# Designing a minibinder against a bacterial DUF2442 protein

The target is a bacterial protein containing DUF2442, a domain of unknown function, and its sequence here may cover only that domain.

Target sequence: MIIIDGICYADNFKKVLEVTSVSALDDYQLRVTFSTNEIKIFDFKPLLIYPAFVHLKDPVLFVNCYVDTDFGAVCWDENTDIATERLYQDGYAE

Starting 89-residue minibinder: NNNLISEDSIKAKDVMVNEEEDGTLEVIFKLRGKGKTFLAFFEVTEKEIKYEIYDVSDGKLIEDSDDDLYEAVRRKGEKLARRYFRLRQ

Here is the predicted structure of the unmutated complex.
């Protein structure tokens, strides 16, 4: 049982991890700060082969990443985002 | 759509998720707008979405869809819950 602000949750519920800031670096790398205050570097380059991300090969588009305040997630546009958990699990500590 | 109250003015907090063995996603979060806070429960599958939204101040289920604030909250909550469902696949 997990209690947050007096609300009881079943043990199988998990709080969603959030991104608090993001920066594009050279060579399709992302510098990501999480709600845990951890900072990780994520190599986005392998993902550019997938149809959902192929347009981000354009470096002008890639560098305009931002945090969607509704999800705490890294986005490039309304239809292009990446799971926060993936950035966390596959990122490297800075 | 509800042009009087923007979905952008509705903010989510304390997002909690659980994925059931059959792939159903349960999402629970607080949605805040116009000085009011709602506790929202969403259950999302590939075929449908179910929800219950409660006013935190009195614990009552909100059932009247004519309220502009309620409709903005419902629309925002559904959008967020559907996106969490897609990201978990």
């Amino acid at each position: 049982m997990i209690i947050i602000d007096g609300i009881c949750y079943a043990d199988n519920f998990k709080k969603v991890l959030e991104v608090t800031s993001v920066s594009a670096l050279d060579d399709y790398q992302l510098r990501v700060t999480f709600s845990t205050n951890e900072i990780k570097i994520f190599d986005f380059k392998p993902l550019l082969i997938y149809p959902a991300f192929v347009h981000l090969k354009d470096p002008v588009l890639f560098v305009n990443c931002y945090v969607d305040t509704d999800f705490g997630a890294v986005c490039w546009d309304e239809n292009t985002d990446i799971a926060t958990e993936r950035l966390y699990q596959d990122g490297y500590a800075e | 759509n509800n042009n009087l109250i923007s979905e952008d003015s509705i903010k989510a907090k304390d997002v909690m998720v659980n994925e059931e063995e059959d792939g159903t996603l349960e999402v629970i979060f607080k949605l805040r707008g116009k000085g009011k806070t709602f506790l929202a429960f969403f259950e999302v599958t590939e075929k449908e979405i179910k929800y219950e939204i409660y006013d935190v101040s009195d614990g009552k289920l909100i059932e009247d869809s004519d309220d502009d604030l309620y409709e903005a909250v419902r629309r925002k909550g559904e959008k967020l819950a559907r996106r969490y469902f897609r990201l978990r696949q």

The site combines hydrophobic strand residues (I4, I7, Y9) with two loop stretches, N12 to V16 and D70 to F71. The binder's first strand pairs with the backbone of target K14 and V16, while its helix lies against D70 and F71.

All structures and binding outcomes here are computed, and none has been measured. Each candidate is built from, and compared with, the best design so far, called the reference.

## M16W

Swapping in M16W is predicted to give a stronger binder. In the binder's first strand, methionine touches target I4, Y9, F13, K14 and K15. Tryptophan keeps all but Y9, and binder I28 and L39 now reach target I4. The broad ring probably fills this largely hydrophobic patch better. The change is kept.

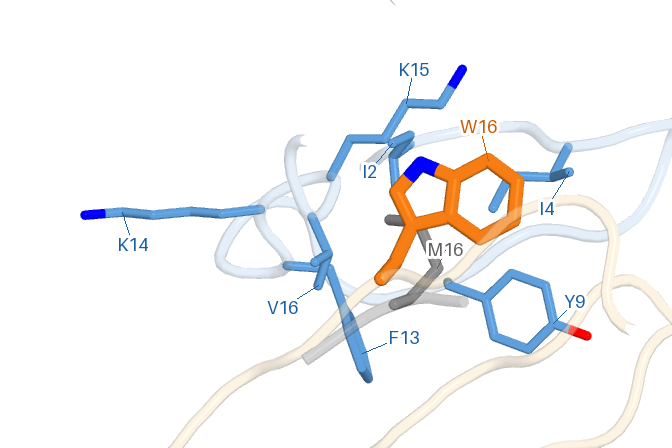
M16W beside target I4, Y9, F13, K14 and K15, with the old side chain gray, the new one orange and target residues blue. These views use one predicted model apiece and draw its polar contacts as dashes; some don't hold up in repeat predictions, and the text doesn't count them.

## E26K/L87H

Computed against the reference, E26K/L87H is positive for binding. Binder position 26, in the second strand, keeps its contact with target F13, and lysine adds a salt bridge to D11. Helix position 87 has no steady contact before or after. Charge pairing is the likelier explanation, though neither change is isolated. Both carry forward.

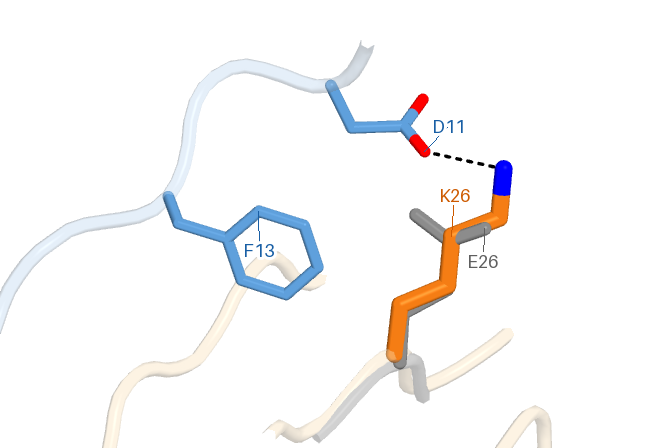
E26K with target D11 and F13.

## K26Q/Y54I/L80A

With K26Q/Y54I/L80A in place, the binder is predicted to underperform the reference. Neutral glutamine still touches target F13 but loses the D11 salt bridge, a plausible cost. Binder position 54 stays against target I7, while the shortened helix residue 80 trades D70 for F71. The reference stands.

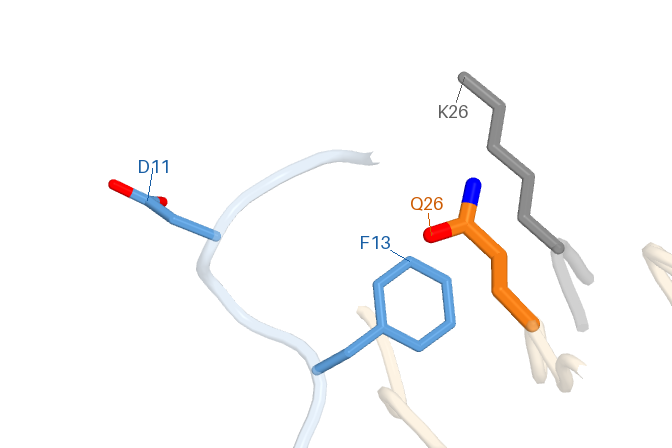
K26Q with target D11 and F13.

## V17Y/L39V

Modelled engagement of the target wanes with V17Y/L39V. Binder Y17 retains the backbone hydrogen bond to target K14 and now also rests against that residue. In the third strand, V39 adds target Y9 to I4 and I7. These contacts do not explain the decline, and the pair is dropped.

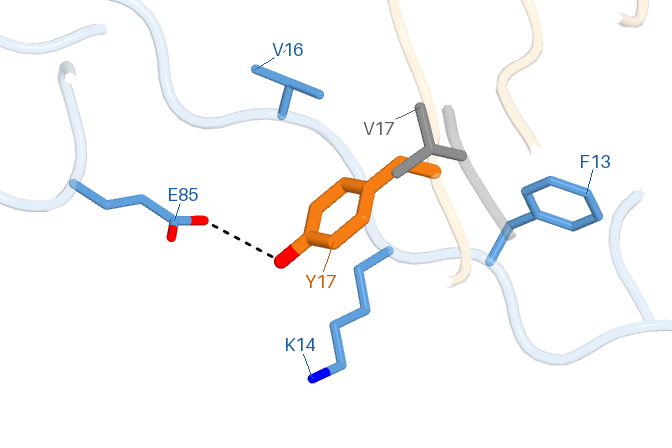
V17Y with target F13, K14 and V16.

## V15A/V17Y/Y84E

Swapping in V15A/V17Y/Y84E gives a much stronger binder in the prediction. Binder A15 keeps its backbone bond to target V16 and gains contact with F71, which helix position 84 now only grazes. Binder Y17 lies along target K14, K15 and V16.

Further along the strand, binder K11 gains a hydrogen bond to target T69 and a salt bridge to D70, and binder A12 pairs with the D70 backbone. Smaller residues at 15 and 84 may let this loop settle closer, although no single change can be credited. All three enter the reference.

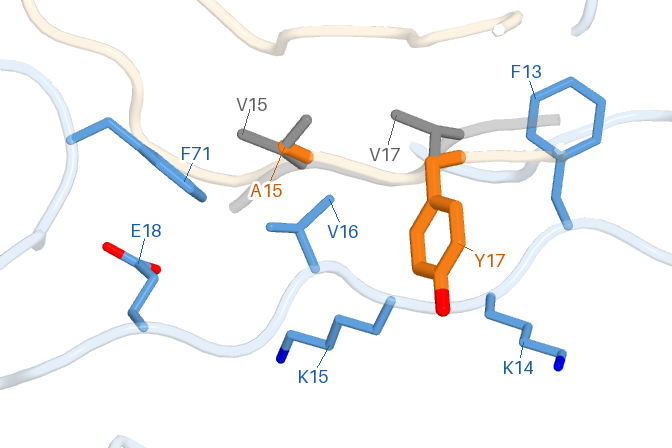
V17Y and V15A with target K14, K15, V16 and F71.

## I10V/F41L

The computed outcome for I10V/F41L is positive for binding. Binder loop position 10 only brushes target D70 either way. In the third strand, leucine reaches target Y9 and F13, where phenylalanine has no steady contact, and binder I28 also meets Y9. A flexible aliphatic side chain may fit these rings better. Both changes are retained.

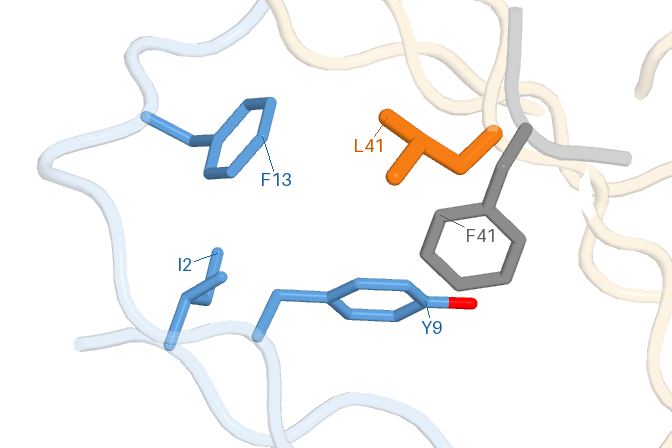
F41L with target I2, Y9 and F13.

## E20Y

With E20Y in place, the binder roughly matches the reference in predicted binding. Tyrosine in the first strand replaces a like-charge approach to target D11 with a hydrogen bond, but binder N18 loses contact with target N12. These effects may cancel, or the position may matter little. Glutamate stays.

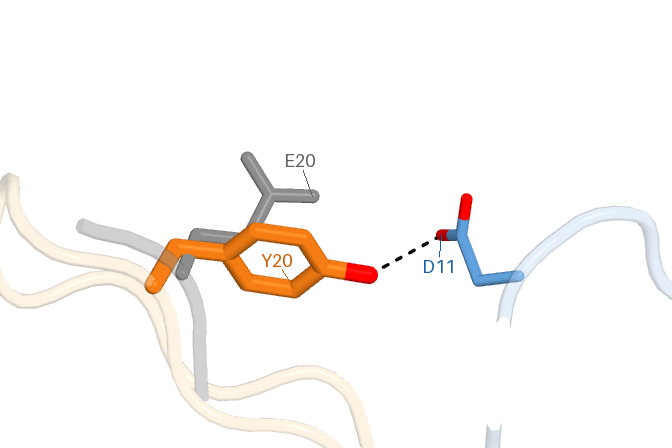
E20Y with target D11.

## A15H/R83K

Predicted engagement weakens with A15H/R83K. Binder H15 hydrogen-bonds to target E18 but leaves F71. In the helix, K83 keeps the salt bridge to target D68 and adds one to D81, yet loses arginine's hydrogen bond to the F71 backbone. Binder K11 also releases target T69 and D70, so the new bonds may come at that loop's expense. Neither change is kept.

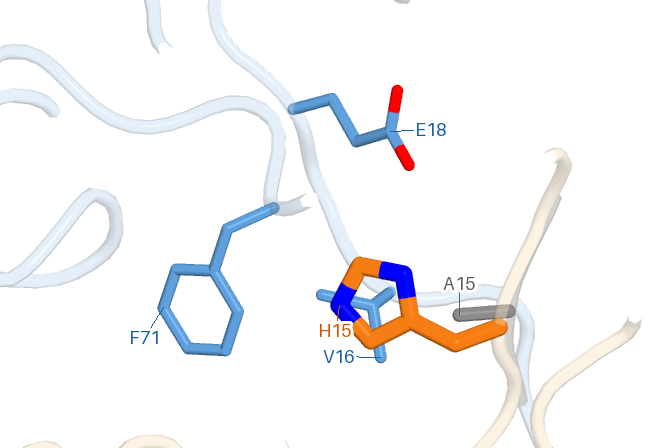
A15H with target V16, E18 and F71.

## V10I/D14Y/Y54F

Swapping in V10I/D14Y/Y54F is expected to leave a much weaker binder. Binder D14, in the first strand, forms a salt bridge with target K15 despite lying near E18; tyrosine merely skims K15 and F71. Binder positions 10 and 54 keep their contacts, but K11 loses target T69 and D70. The missing charge pairs are plausible causes, and the candidate is discarded.

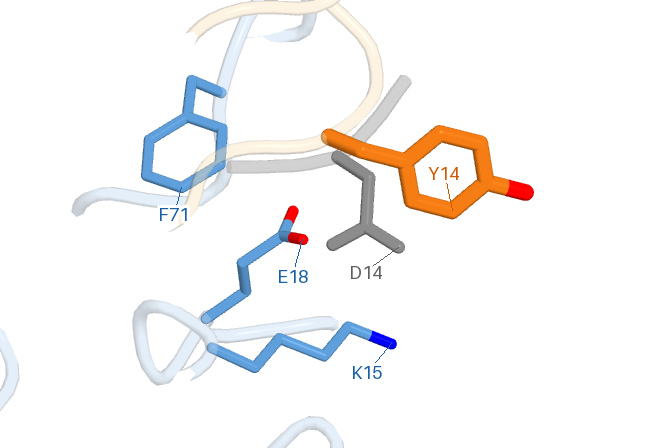
D14Y with target K15, E18 and F71.

## W16R/V56A

Computed against the reference, W16R/V56A is strongly negative for binding. Arginine loses tryptophan's contacts with target I2 and I4 and brings positive charge beside K14 and K15, probably a poor match. The binder's loop residue 56 no longer reaches target D5, and its K11 loses the D70 salt bridge. The reference is unchanged.

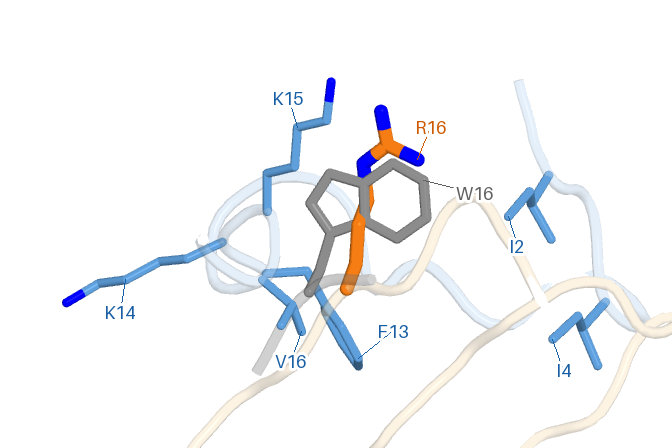
W16R with target I2, I4, F13, K14 and K15.

## V10M/Y54Q/R83K

With V10M/Y54Q/R83K, the modelled binder falls far short of the reference. Binder K83 pairs with target D81 instead of D68 and loses the bond to the F71 backbone, while binder K11 loses its D70 salt bridge. Binder M10 remains marginal, and Q54 puts a polar group against target I7. Both candidates with K83 lack the F71 backbone bond, suggesting that arginine's branched head suits this spot. Nothing carries forward.

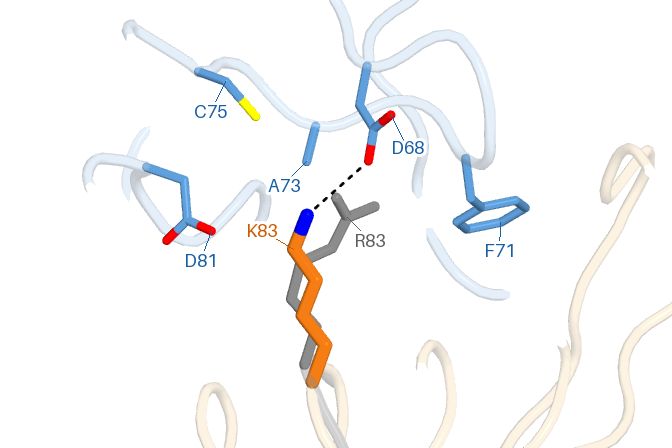
R83K with target D68, F71 and D81.

## W16Y/K30H/L80V

Engagement by W16Y/K30H/L80V is predicted to decline. Binder Y16 touches the same target residues as tryptophan, and V80 adds D70 to F71. In the second strand, H30 replaces the salt bridge to target D5 with a hydrogen bond. Binder K11 loses its D70 salt bridge, and A12 its backbone pairing. Weaker charge pairing or the smaller ring could be responsible. The candidate is set aside.

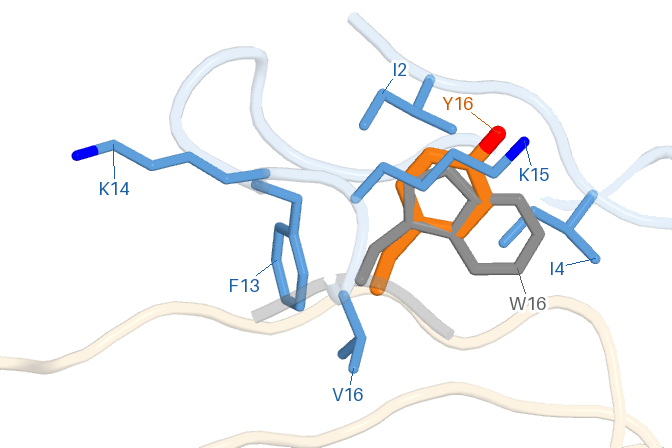
W16Y with target I2, I4, F13, K14 and K15.

## Y17E/N18V/K30L

Swapping in Y17E/N18V/K30L yields a weaker predicted binder. Binder E17 keeps the backbone bond but no longer lies along target K14 and K15, and forms no salt bridge with either. Binder V18 preserves contact with target N12 and F13. Binder L30 loses target D5, and K26 loses its D11 salt bridge. Reduced surface contact and charge pairing may both contribute, and the reference holds.

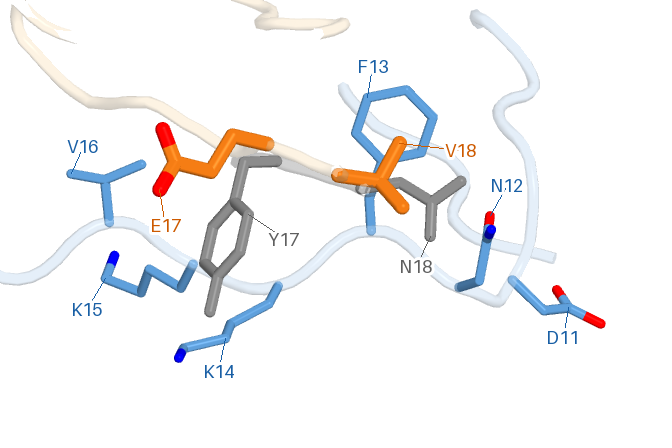
Y17E and N18V with target N12, F13, K14, K15 and V16.

## K30M/L39K/R86H

The computed effect of K30M/L39K/R86H on binding is strongly negative. Binder M30 touches target I4 but gives up the D5 salt bridge, and helix residue H86 loses arginine's bridge to target D81. Binder K39 hydrogen-bonds to target Y9 but leaves I7 and places a charge beside I4. Binder K26 also loses its bridge to D11. These losses probably add up, and none of the changes is adopted.

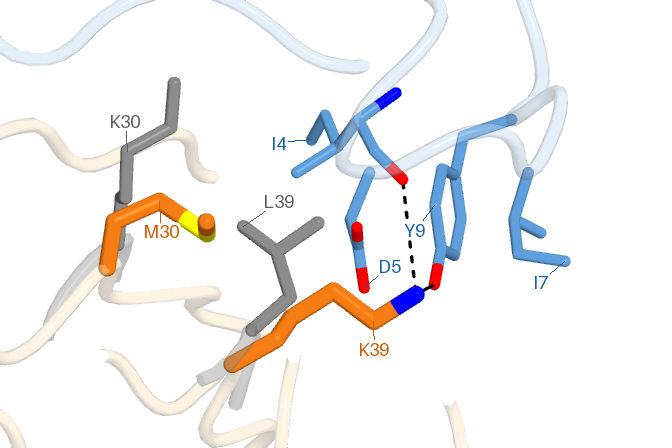
L39K and K30M with target I4, D5, I7 and Y9.

## A12P/E71Q

With A12P/E71Q in place, the binder is expected to perform far below the reference. Binder P12 touches target D70 and F71, but alanine's backbone bond to D70 is gone, as is binder K11's hydrogen bond to T69. Binder helix position 71 has no steady contact in either form. Proline lacks a backbone NH and restricts strand geometry, making it the likelier cause. Both changes are dropped.

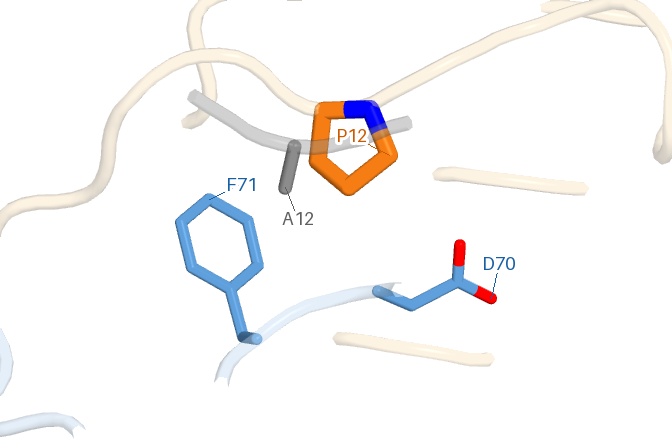
A12P with target D70 and F71.

## K11H/Y17P

Predicted engagement falls sharply with K11H/Y17P, and the binder cannot be placed reliably on the target. In the reference, binder K11 holds target T69 and D70, while Y17 pairs with the K14 backbone. Histidine is shorter than lysine and mostly neutral, and proline cannot donate a backbone hydrogen bond. Both ends of the strand may therefore loosen, though the new contacts are unknown. The reference remains.

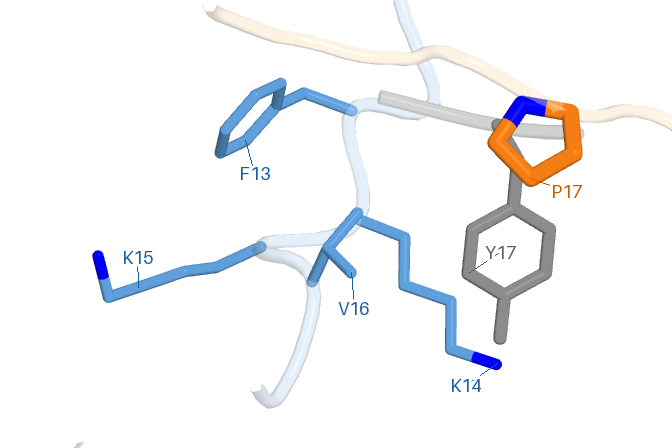
Y17P with target F13, K14, K15 and V16.

## A15W

Swapping in A15W alone is predicted to leave a much weaker binder. Tryptophan still touches target V16 and F71, but the backbone bond to V16 disappears, and binder K11 loses T69 and D70. Together with the histidine candidate, this suggests that bulk at position 15 pushes the strand away from the target. Alanine stays.

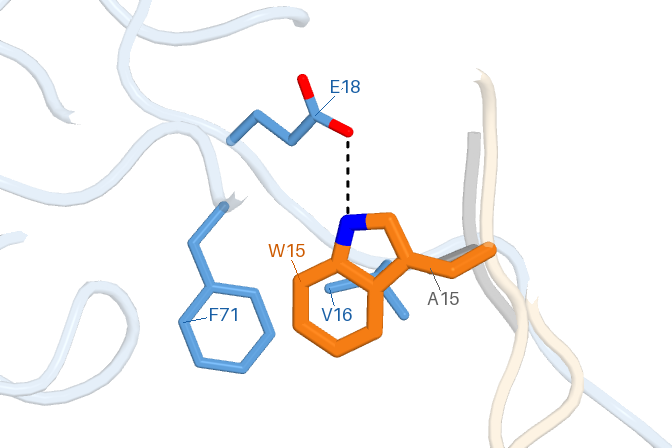
A15W with target V16, E18 and F71.

## What the target wants from a binder

The best design carries I10V/V15A/M16W/Y17 in place of V17, together with E26K/F41L/Y84E/L87H. It is predicted to bind far better than the start, with a confidently modelled interface.

Final sequence: NNNLISEDSVKAKDAWYNEEEDGTLKVIFKLRGKGKTFLALFEVTEKEIKYEIYDVSDGKLIEDSDDDLYEAVRRKGEKLARREFRHRQ

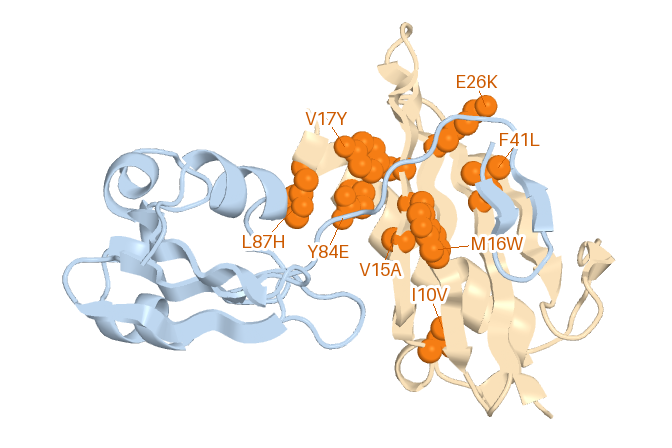
The whole final complex, with the target pale blue, the binder pale orange and side chains that differ from the start as orange spheres.

The predictions favor an edge strand whose positions 12, 15 and 17 pair with the backbone of target D70, V16 and K14. Binder position 15 appears to need a small side chain, whereas 16 suits a large aromatic reaching target I2, I4 and F13. Binder I28, L39, L41 and Y54 cover the hydrophobic surface formed by target I4, I7, Y9 and F13.

Around this core, the predictions favor complementary charges: binder K11 and K76 with target D70, K26 with D11, K30 with D5, R83 with D68, R86 with D81, and D14 with K15. Most of this evidence comes from grouped changes, so individual contributions remain uncertain.

The predictions argue against proline in the pairing strand, bulk at binder position 15, positive charge at 16 or 39, and trading established salt bridges for neutral contacts. Above all, they favor keeping the binder's hold on target T69 to F71, which slips in many of the weaker candidates.